# Side-chain swaps in a nanobody against a LuxR family regulator

The target is a LuxR family transcriptional regulator from an unclassified Streptomyces, possibly a single domain of it.

Target sequence: MCEAATEGRLRAPGDPDGIPLLTGRERQTLFLVGTGAGNRLIARRLGISERTVRAHLSNAVRKIGVRSRAEAAVFAFAYLDLVDIPAAAEPR

Starting nanobody, numbered sequentially along the chain: QLQLVESGGGLVQAGGSMRLSCAASRNFDIGIMGWHRQAPGKQRELVAKIRGGSILYADSVKGRFTISRDNTKNTVYLQMNSLKVEDTAVYYCAAILRGVTPRYWGQGTQVTVSS

This is the structural model for those sequences.
């Protein structure tokens, strides 16, 4: 069972070609979803409202072609860690 | 303050095995742990990362390296088998706290694979 999870059974939903369509905030929001953060934590970290977090996530999921927060988290884990070096936002 | 302490690096012959460990400070809610490496003259690259039950490997190490995590010890391991000379690099432990954008790095441990 473990071999299936490590070799190719992790098939992320969504379309990585949608990544260039993400705004900076949408990318930040999606990345934090991939770390396991809920909307309240994301809102506090980004200095925005939970409503705004939901809007960013809604836009991001449309652009990457997923249909749920769970799929978005898997997408972010699979694809966005590859692009977080260097960090998207220049200020720390 | 989060601290990451790597161990296990050194010199090994090609075809050999080596296990790296990285212990993170307790009392931190770490969402993702992983390993990156930087060979001389090259950019740092992802080797493997783990979040809960999800694991991702770089293509160059699939089937040879295994990442695992002991959440009770906030420790991540990298078992490296069938080592090749091109695996020579400084290996860095990485951690991402849940809800935090900065990635935290260990000091790095040298792995040298001789032919």
């Amino acid at each position: 069972m473990c071999e299936a999870a490590t070799e190719g059974r992790l098939r992320a939903p969504g379309d990585p070609d949608g990544i260039p369509l993400l705004t900076g905030r949408e990318r930040q929001t999606l990345f934090l979803v991939g770390t396991g953060a809920g909307n309240r934590l994301i809102a506090r970290r980004l200095g925005i409202s939970e409503r705004t977090v939901r809007a960013h996530l809604s836009n991001a999921v449309r652009k990457i072609g997923v249909r749920s927060r769970a799929e978005a988290a898997v997408f972010a884990f699979a694809y966005l860690d590859l692009v977080d070096i260097p960090a998207a936002a220049e200020p720390r | 303050q989060l601290q990451l302490v790597e161990s296990g690096g050194g010199l090994v012959q090609a075809g050999g095995s080596m296990r790296l460990s990285c212990a993170a400070s307790r009392n931190f809610d770490i969402g993702i742990m992983g390993w990156h490496r930087q060979a001389p003259g090259k950019q740092r690259e992802l080797v493997a990362k783990i979040r809960g039950g999800s694991i991702l490997y770089a293509d160059s190490v699939k089937g040879r390296f295994t990442i695992s995590r002991d959440n009770t010890k906030n420790t991540v391991y990298l078992q490296m088998n069938s080592l090749k000379v091109e695996d020579t690099a400084v290996y860095y432990c990485a951690a991402i706290l849940r809800g935090v954008t900065p990635r935290y790095w260990g000091q790095g441990t040298q792995v040298t694979v001789s032919s």

All structures and binding outcomes here are predictions drawn from modelled interfaces, and none has been measured.

## Gly99 of CDR3, with positions in CDR1 and CDR2

The mutant I55T/G99A gives a predicted loss of affinity against the starting design, the first incumbent. In that design, Ile55 of CDR2 only grazes the target's Ala5, Leu10 and Phe77, while the backbone of Gly99 in CDR3 hydrogen-bonds to target Thr35 and Arg45. The swaps make the first position more polar and add a methyl group to the second. The mutant cannot be placed reliably on the target, and neither swap can be blamed alone.

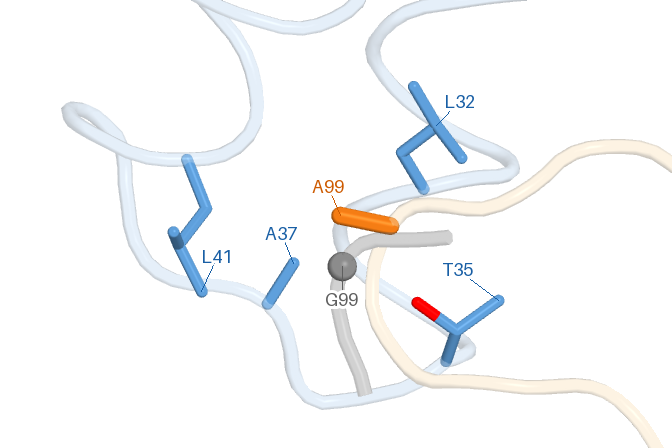
The G99A swap, with the old residue in gray, the new side chain in orange and target Leu32, Thr35, Ala37 and Leu41 in blue. Throughout, dashed lines are the polar contacts of just the one model drawn; a bond that most other predictions lack is treated as absent in the text.

When I55Y/G99R is introduced, the complex is predicted to be weaker. An aromatic ring replaces the lightly engaged isoleucine, and a long, positively charged side chain replaces the glycine. Arginine might crowd the loop or repel the target's Arg45, but no dependable model of the complex emerges to support either idea.

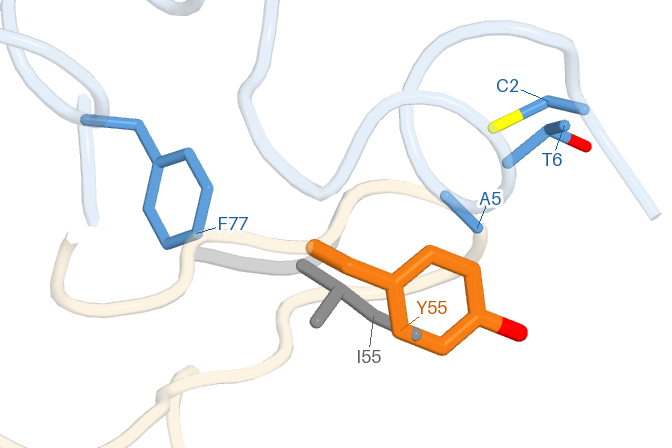
The I55Y swap beside target Cys2, Ala5, Thr6 and Phe77.

The computed outcome of I32R/G99A for engagement of the target is a loss. The incumbent's Ile32, in CDR1, rests against target Thr35 and Phe77, an uncharged surface that plausibly suits a compact hydrocarbon better than arginine. The mutant's binding geometry is uncertain, however, and G99A could account for the loss too.

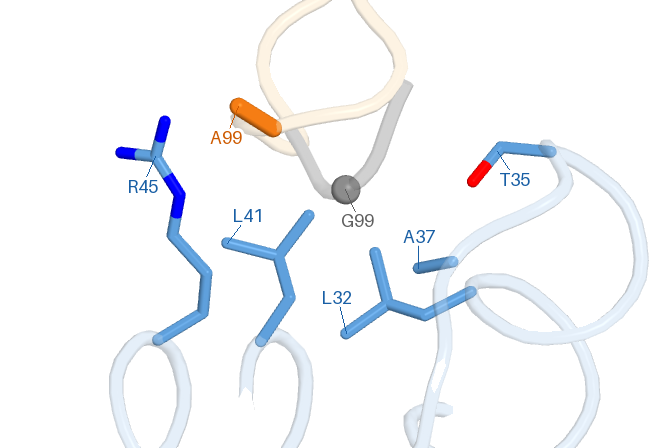
G99A, with the mutant laid onto the earlier design's pose, near target Leu32, Thr35, Leu41 and Arg45.

Incorporating R51L/G99A is expected to reduce affinity. Arg51 of CDR2 hydrogen-bonds to the backbone of target Gly34 and lies against Phe77. A leucine side chain cannot make that bond, and the mutant has no well-defined placement. Every mutant so far replaces Gly99, which suggests a shared cause without isolating it. The starting design remains the incumbent.

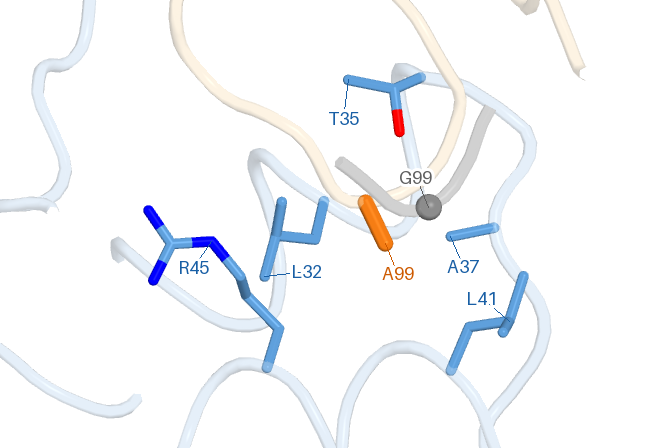
The G99A swap among target Leu32, Thr35, Ala37, Leu41 and Arg45.

## The target surfaces around Phe31 and Phe77

After V100L/T101F, the binder shows a predicted gain in affinity over the incumbent. In CDR3, Val100 only brushes the target's Phe31, Leu32 and Arg45, whereas Leu100 settles against Arg45. Thr101 touches target Phe31 and Leu32; Phe101 keeps these contacts and extends to Gln28, Arg45 and Leu46 as the binder shifts position. The larger nonpolar side chains probably cover this partly hydrophobic helical surface more fully. Both swaps are carried forward.

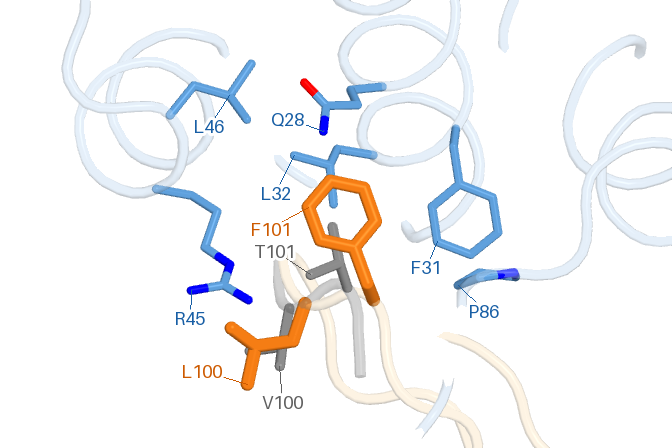
V100L/T101F against target Gln28, Phe31, Leu32, Arg45 and Leu46.

With R51G/S54N in place, the incumbent is predicted to be outperformed. In CDR2, Gly51 gives up the arginine's hydrogen bond to target Gly34 and retains only a glancing contact with Phe77, while Asn54 lies against that ring as serine did. These contacts do not explain the gain. The binder moves, so removing a bulky side chain may allow better seating, but the swaps are not tested separately. Both enter the incumbent.

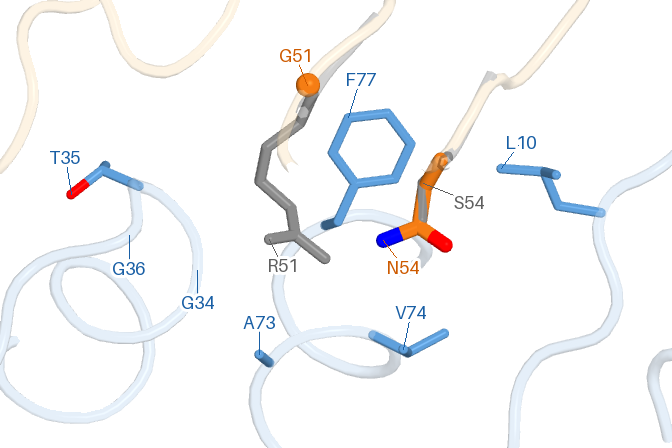
R51G/S54N near target Gly34, Thr35, Val74 and Phe77.

The reversion F101T yields a predicted loss of affinity. The incumbent's Phe101 now contacts target Gln28, Phe31, Leu32 and Leu46, whereas threonine, in a shifted complex, keeps only Phe31. Because Leu100 stays in place, this mutant isolates a contribution from the phenylalanine, most likely its ability to span the nonpolar patch.

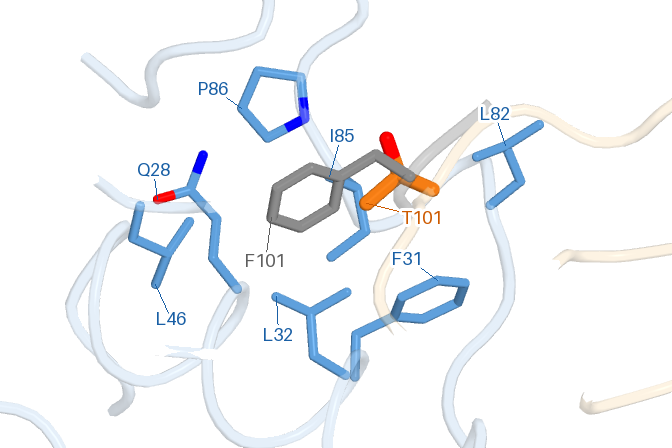
F101T facing target Gln28, Phe31, Leu32 and Leu46.

When F101W is introduced, the modelled complex is weaker. Tryptophan retains the phenylalanine's partners and also reaches target Ile85 and Ala88, while the binder repositions and its Ile96 meets target Leu82. The added contacts leave the loss unexplained, although the larger ring may impose a less favorable fit overall. Phe101 is retained.

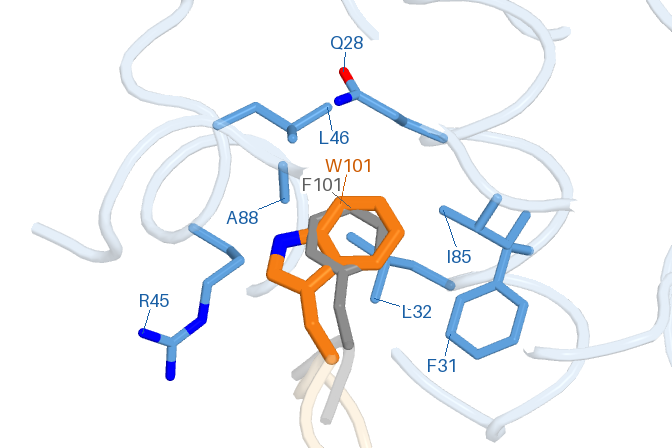
F101W among target Gln28, Phe31, Leu32, Leu46, Ile85 and Ala88.

## CDR1 beside target Thr35

For engagement of the target, the predicted outcome of G31D is a large loss. The binder's Gly31, in CDR1, makes only faint contact with target Thr35, and the aspartate mutant has no trustworthy bound arrangement. There may be too little room for a charged side chain, or the loop may need a conformation that glycine adopts more easily. A lightly contacting position is therefore not necessarily free to vary.

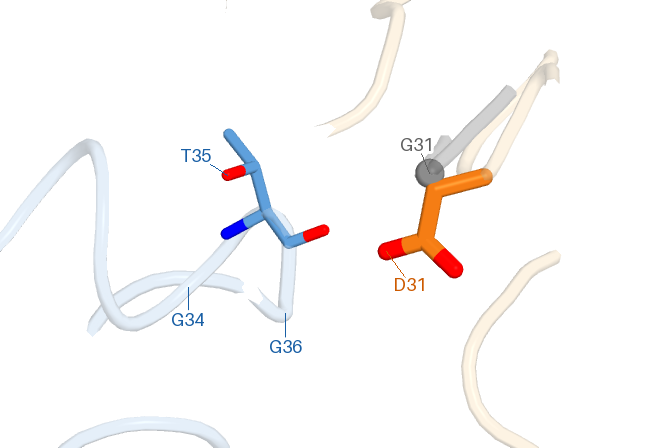
G31D beside target Gly34, Thr35 and Gly36.

## CDR3 from position 99 to position 103

Incorporating F101D is predicted to reduce affinity sharply. The ring that covers target Gln28, Phe31, Leu32 and Leu46 gives way to a short carboxylate, and the model no longer settles on a placement. Burying a charge against mostly nonpolar residues is costly, which may be why aspartate brings a larger loss than threonine or tryptophan.

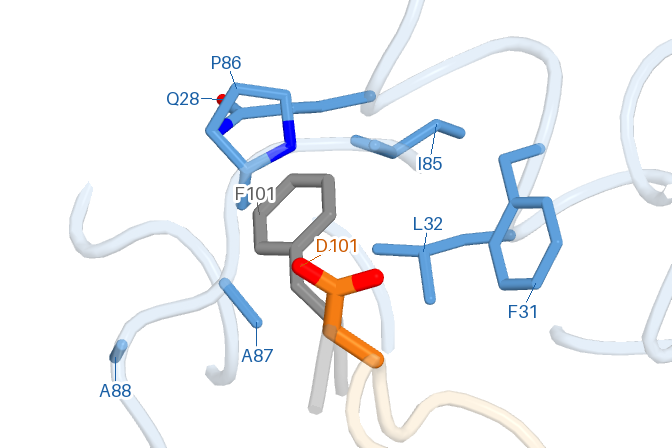
F101D near target Gln28, Phe31, Leu32 and Ile85.

After P102V, the binder shows a large computed gain in affinity over the incumbent. Pro102 has no persistent contact with the target, and Val102 merely skims target Leu82, so direct contact hardly accounts for the result. Replacing proline frees the backbone and restores an amide hydrogen, which may help neighboring residues sit better. The swap is carried forward. In this new incumbent, Phe101 also reaches target Ile85, and Arg103 forms a salt bridge with target Asp81.

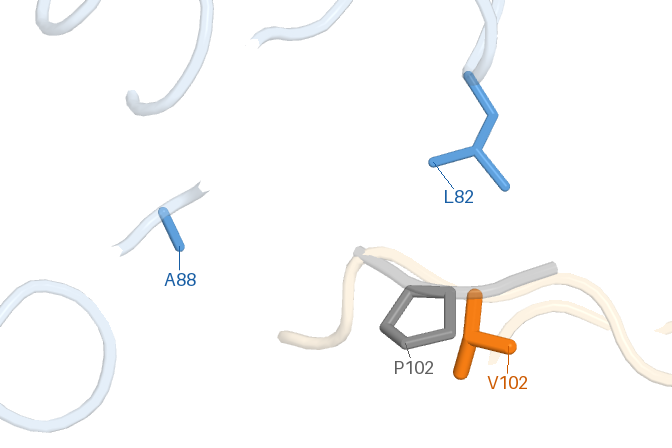
P102V with target Leu82 and Ala88.

If G99A/F101T is made, the incumbent is expected to be much the better binder. Ala99 keeps the backbone hydrogen bond to target Thr35 and touches Leu41, but loses the bond to Arg45. Thr101 holds target Phe31, Leu32 and Ile85 while releasing Gln28 and Leu46. The salt bridge from binder Arg103 to target Asp81 also disappears, suggesting that the combined disturbance spreads along the loop.

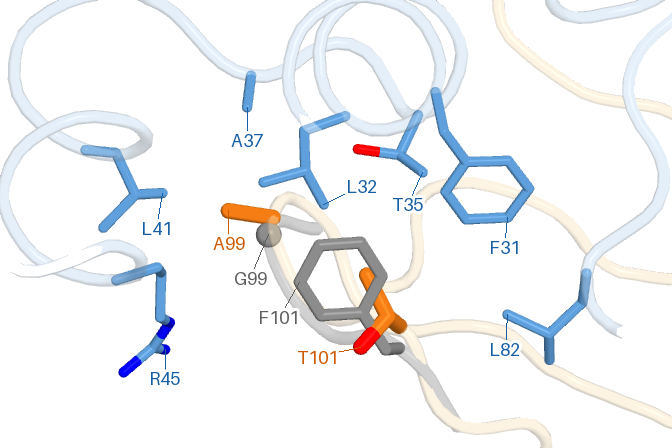
G99A/F101T among target Phe31, Leu32, Thr35, Leu41 and Arg45.

The mutant N54L/G99V gives a steep fall in predicted affinity. In CDR2, Leu54 adds target Val74 to the existing contact with Phe77. Val99 presses against target Leu41 and Arg45 and keeps the backbone bond to Arg45, but loses the one to Thr35. Elsewhere, binder Ile96 meets target Phe31, and binder Arg98 bonds to the backbone of target Thr35. The new contacts may fail to offset an altered backbone fit at position 99, although Leu54 could share the responsibility.

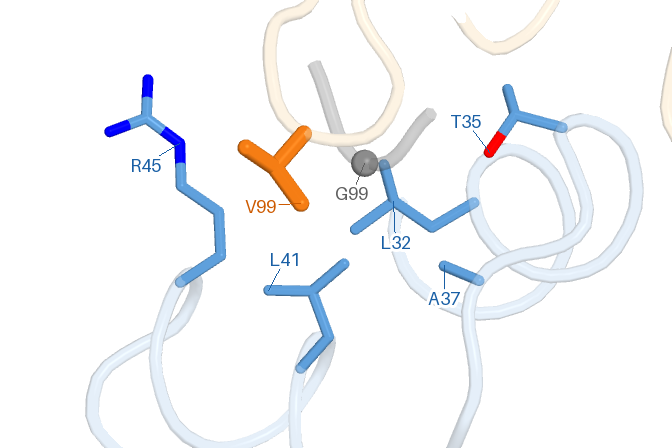
G99V beside target Leu32, Thr35, Ala37, Leu41 and Arg45.

When F101T/R103Y is introduced, the complex is predicted to be far weaker. Thr101 stays on target Phe31 and Leu32 and gains a hydrogen bond to the backbone of Ala88, but loses Gln28, Leu46 and Ile85. Tyr103 preserves the arginine's contact with target Leu82, yet has no charge to pair with Asp81. Reduced nonpolar coverage and the missing salt bridge may both contribute.

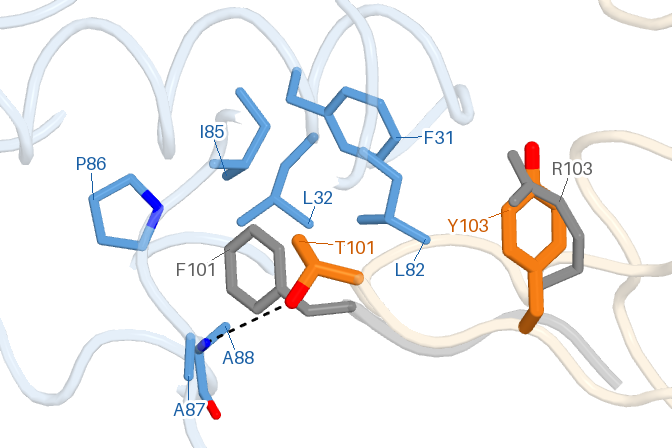
F101T/R103Y near target Phe31, Leu32, Leu82, Ile85 and Ala88.

The modelled outcome of R103L for engagement of the target is a large loss. The incumbent's Arg103 both pairs with target Asp81 and leans on Leu82. Leucine could in principle supply the nonpolar contact, but the mutant cannot be positioned with confidence. This single swap shows that the prediction depends on the arginine, plausibly through its charge and reach.

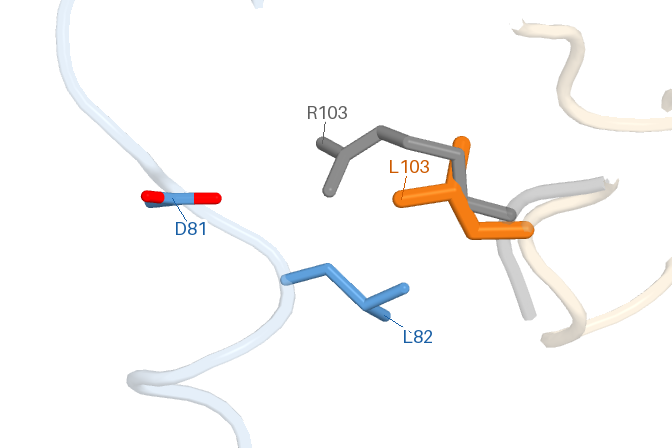
R103L, with the mutant laid onto the earlier design's pose, beside target Asp81 and Leu82.

Incorporating G99D is expected to lower affinity greatly. Asp99 contacts target Leu41 and keeps the backbone bond to Arg45, but loses that to Thr35 and forms no salt bridge. As the binder shifts, its Arg98 gains hydrogen bonds with target Thr35 and its Ile96 meets target Phe31, while its Arg103 leaves target Leu82. This swap isolates position 99. Together with the alanine, arginine and valine mutants, it suggests that glycine best lets the backbone engage target Thr35 and Arg45 at once.

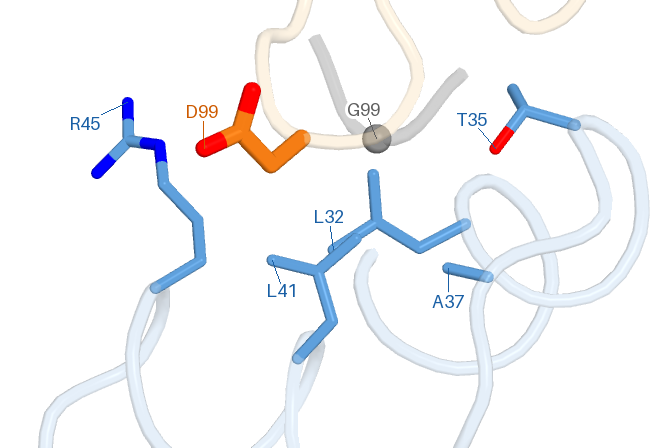
G99D among target Leu32, Thr35, Ala37, Leu41 and Arg45.

## The interface as a whole

The best design carries R51G/S54N/V100L/T101F/P102V. It is predicted to bind far better than the starting nanobody, and its interface is modelled with confidence.

Final sequence: QLQLVESGGGLVQAGGSMRLSCAASRNFDIGIMGWHRQAPGKQRELVAKIGGGNILYADSVKGRFTISRDNTKNTVYLQMNSLKVEDTAVYYCAAILRGLFVRYWGQGTQVTVSS

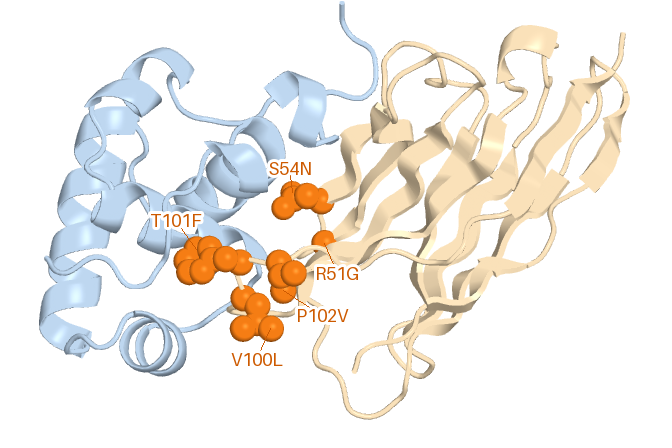
The whole final complex, with the target in pale blue, the binder in pale orange and side chains that differ from the start as orange spheres.

The predictions favor an interface carried largely by CDR3. They call for glycine at 99, with its backbone bonded to target Thr35 and Arg45; phenylalanine at 101, across target Gln28, Phe31, Leu32, Leu46 and Ile85; and arginine at 103, against target Asp81 and Leu82. Valine is strongly preferred to proline at 102. Binder Leu100, introduced only in combination, rests on target Arg45, and the unvaried Arg98 covers target Gly36, Ala37 and Leu41.

A second patch centers on target Phe77, which the binder's Ile32, Lys49 and Asn54 all contact, with Gly51 and Asn54 favored as a pair. Framework Lys62 lies close to the like-charged target Arg9, a possible liability that remains untested.

The predictions argue against adding a side chain at binder position 99, placing aspartate at 31, using threonine, aspartate or tryptophan at 101, and removing the positive charge at 103. Extra contacts alone are a poor guide: the favored binder combines a close backbone approach, an aromatic ring of suitable size and a well-placed salt bridge.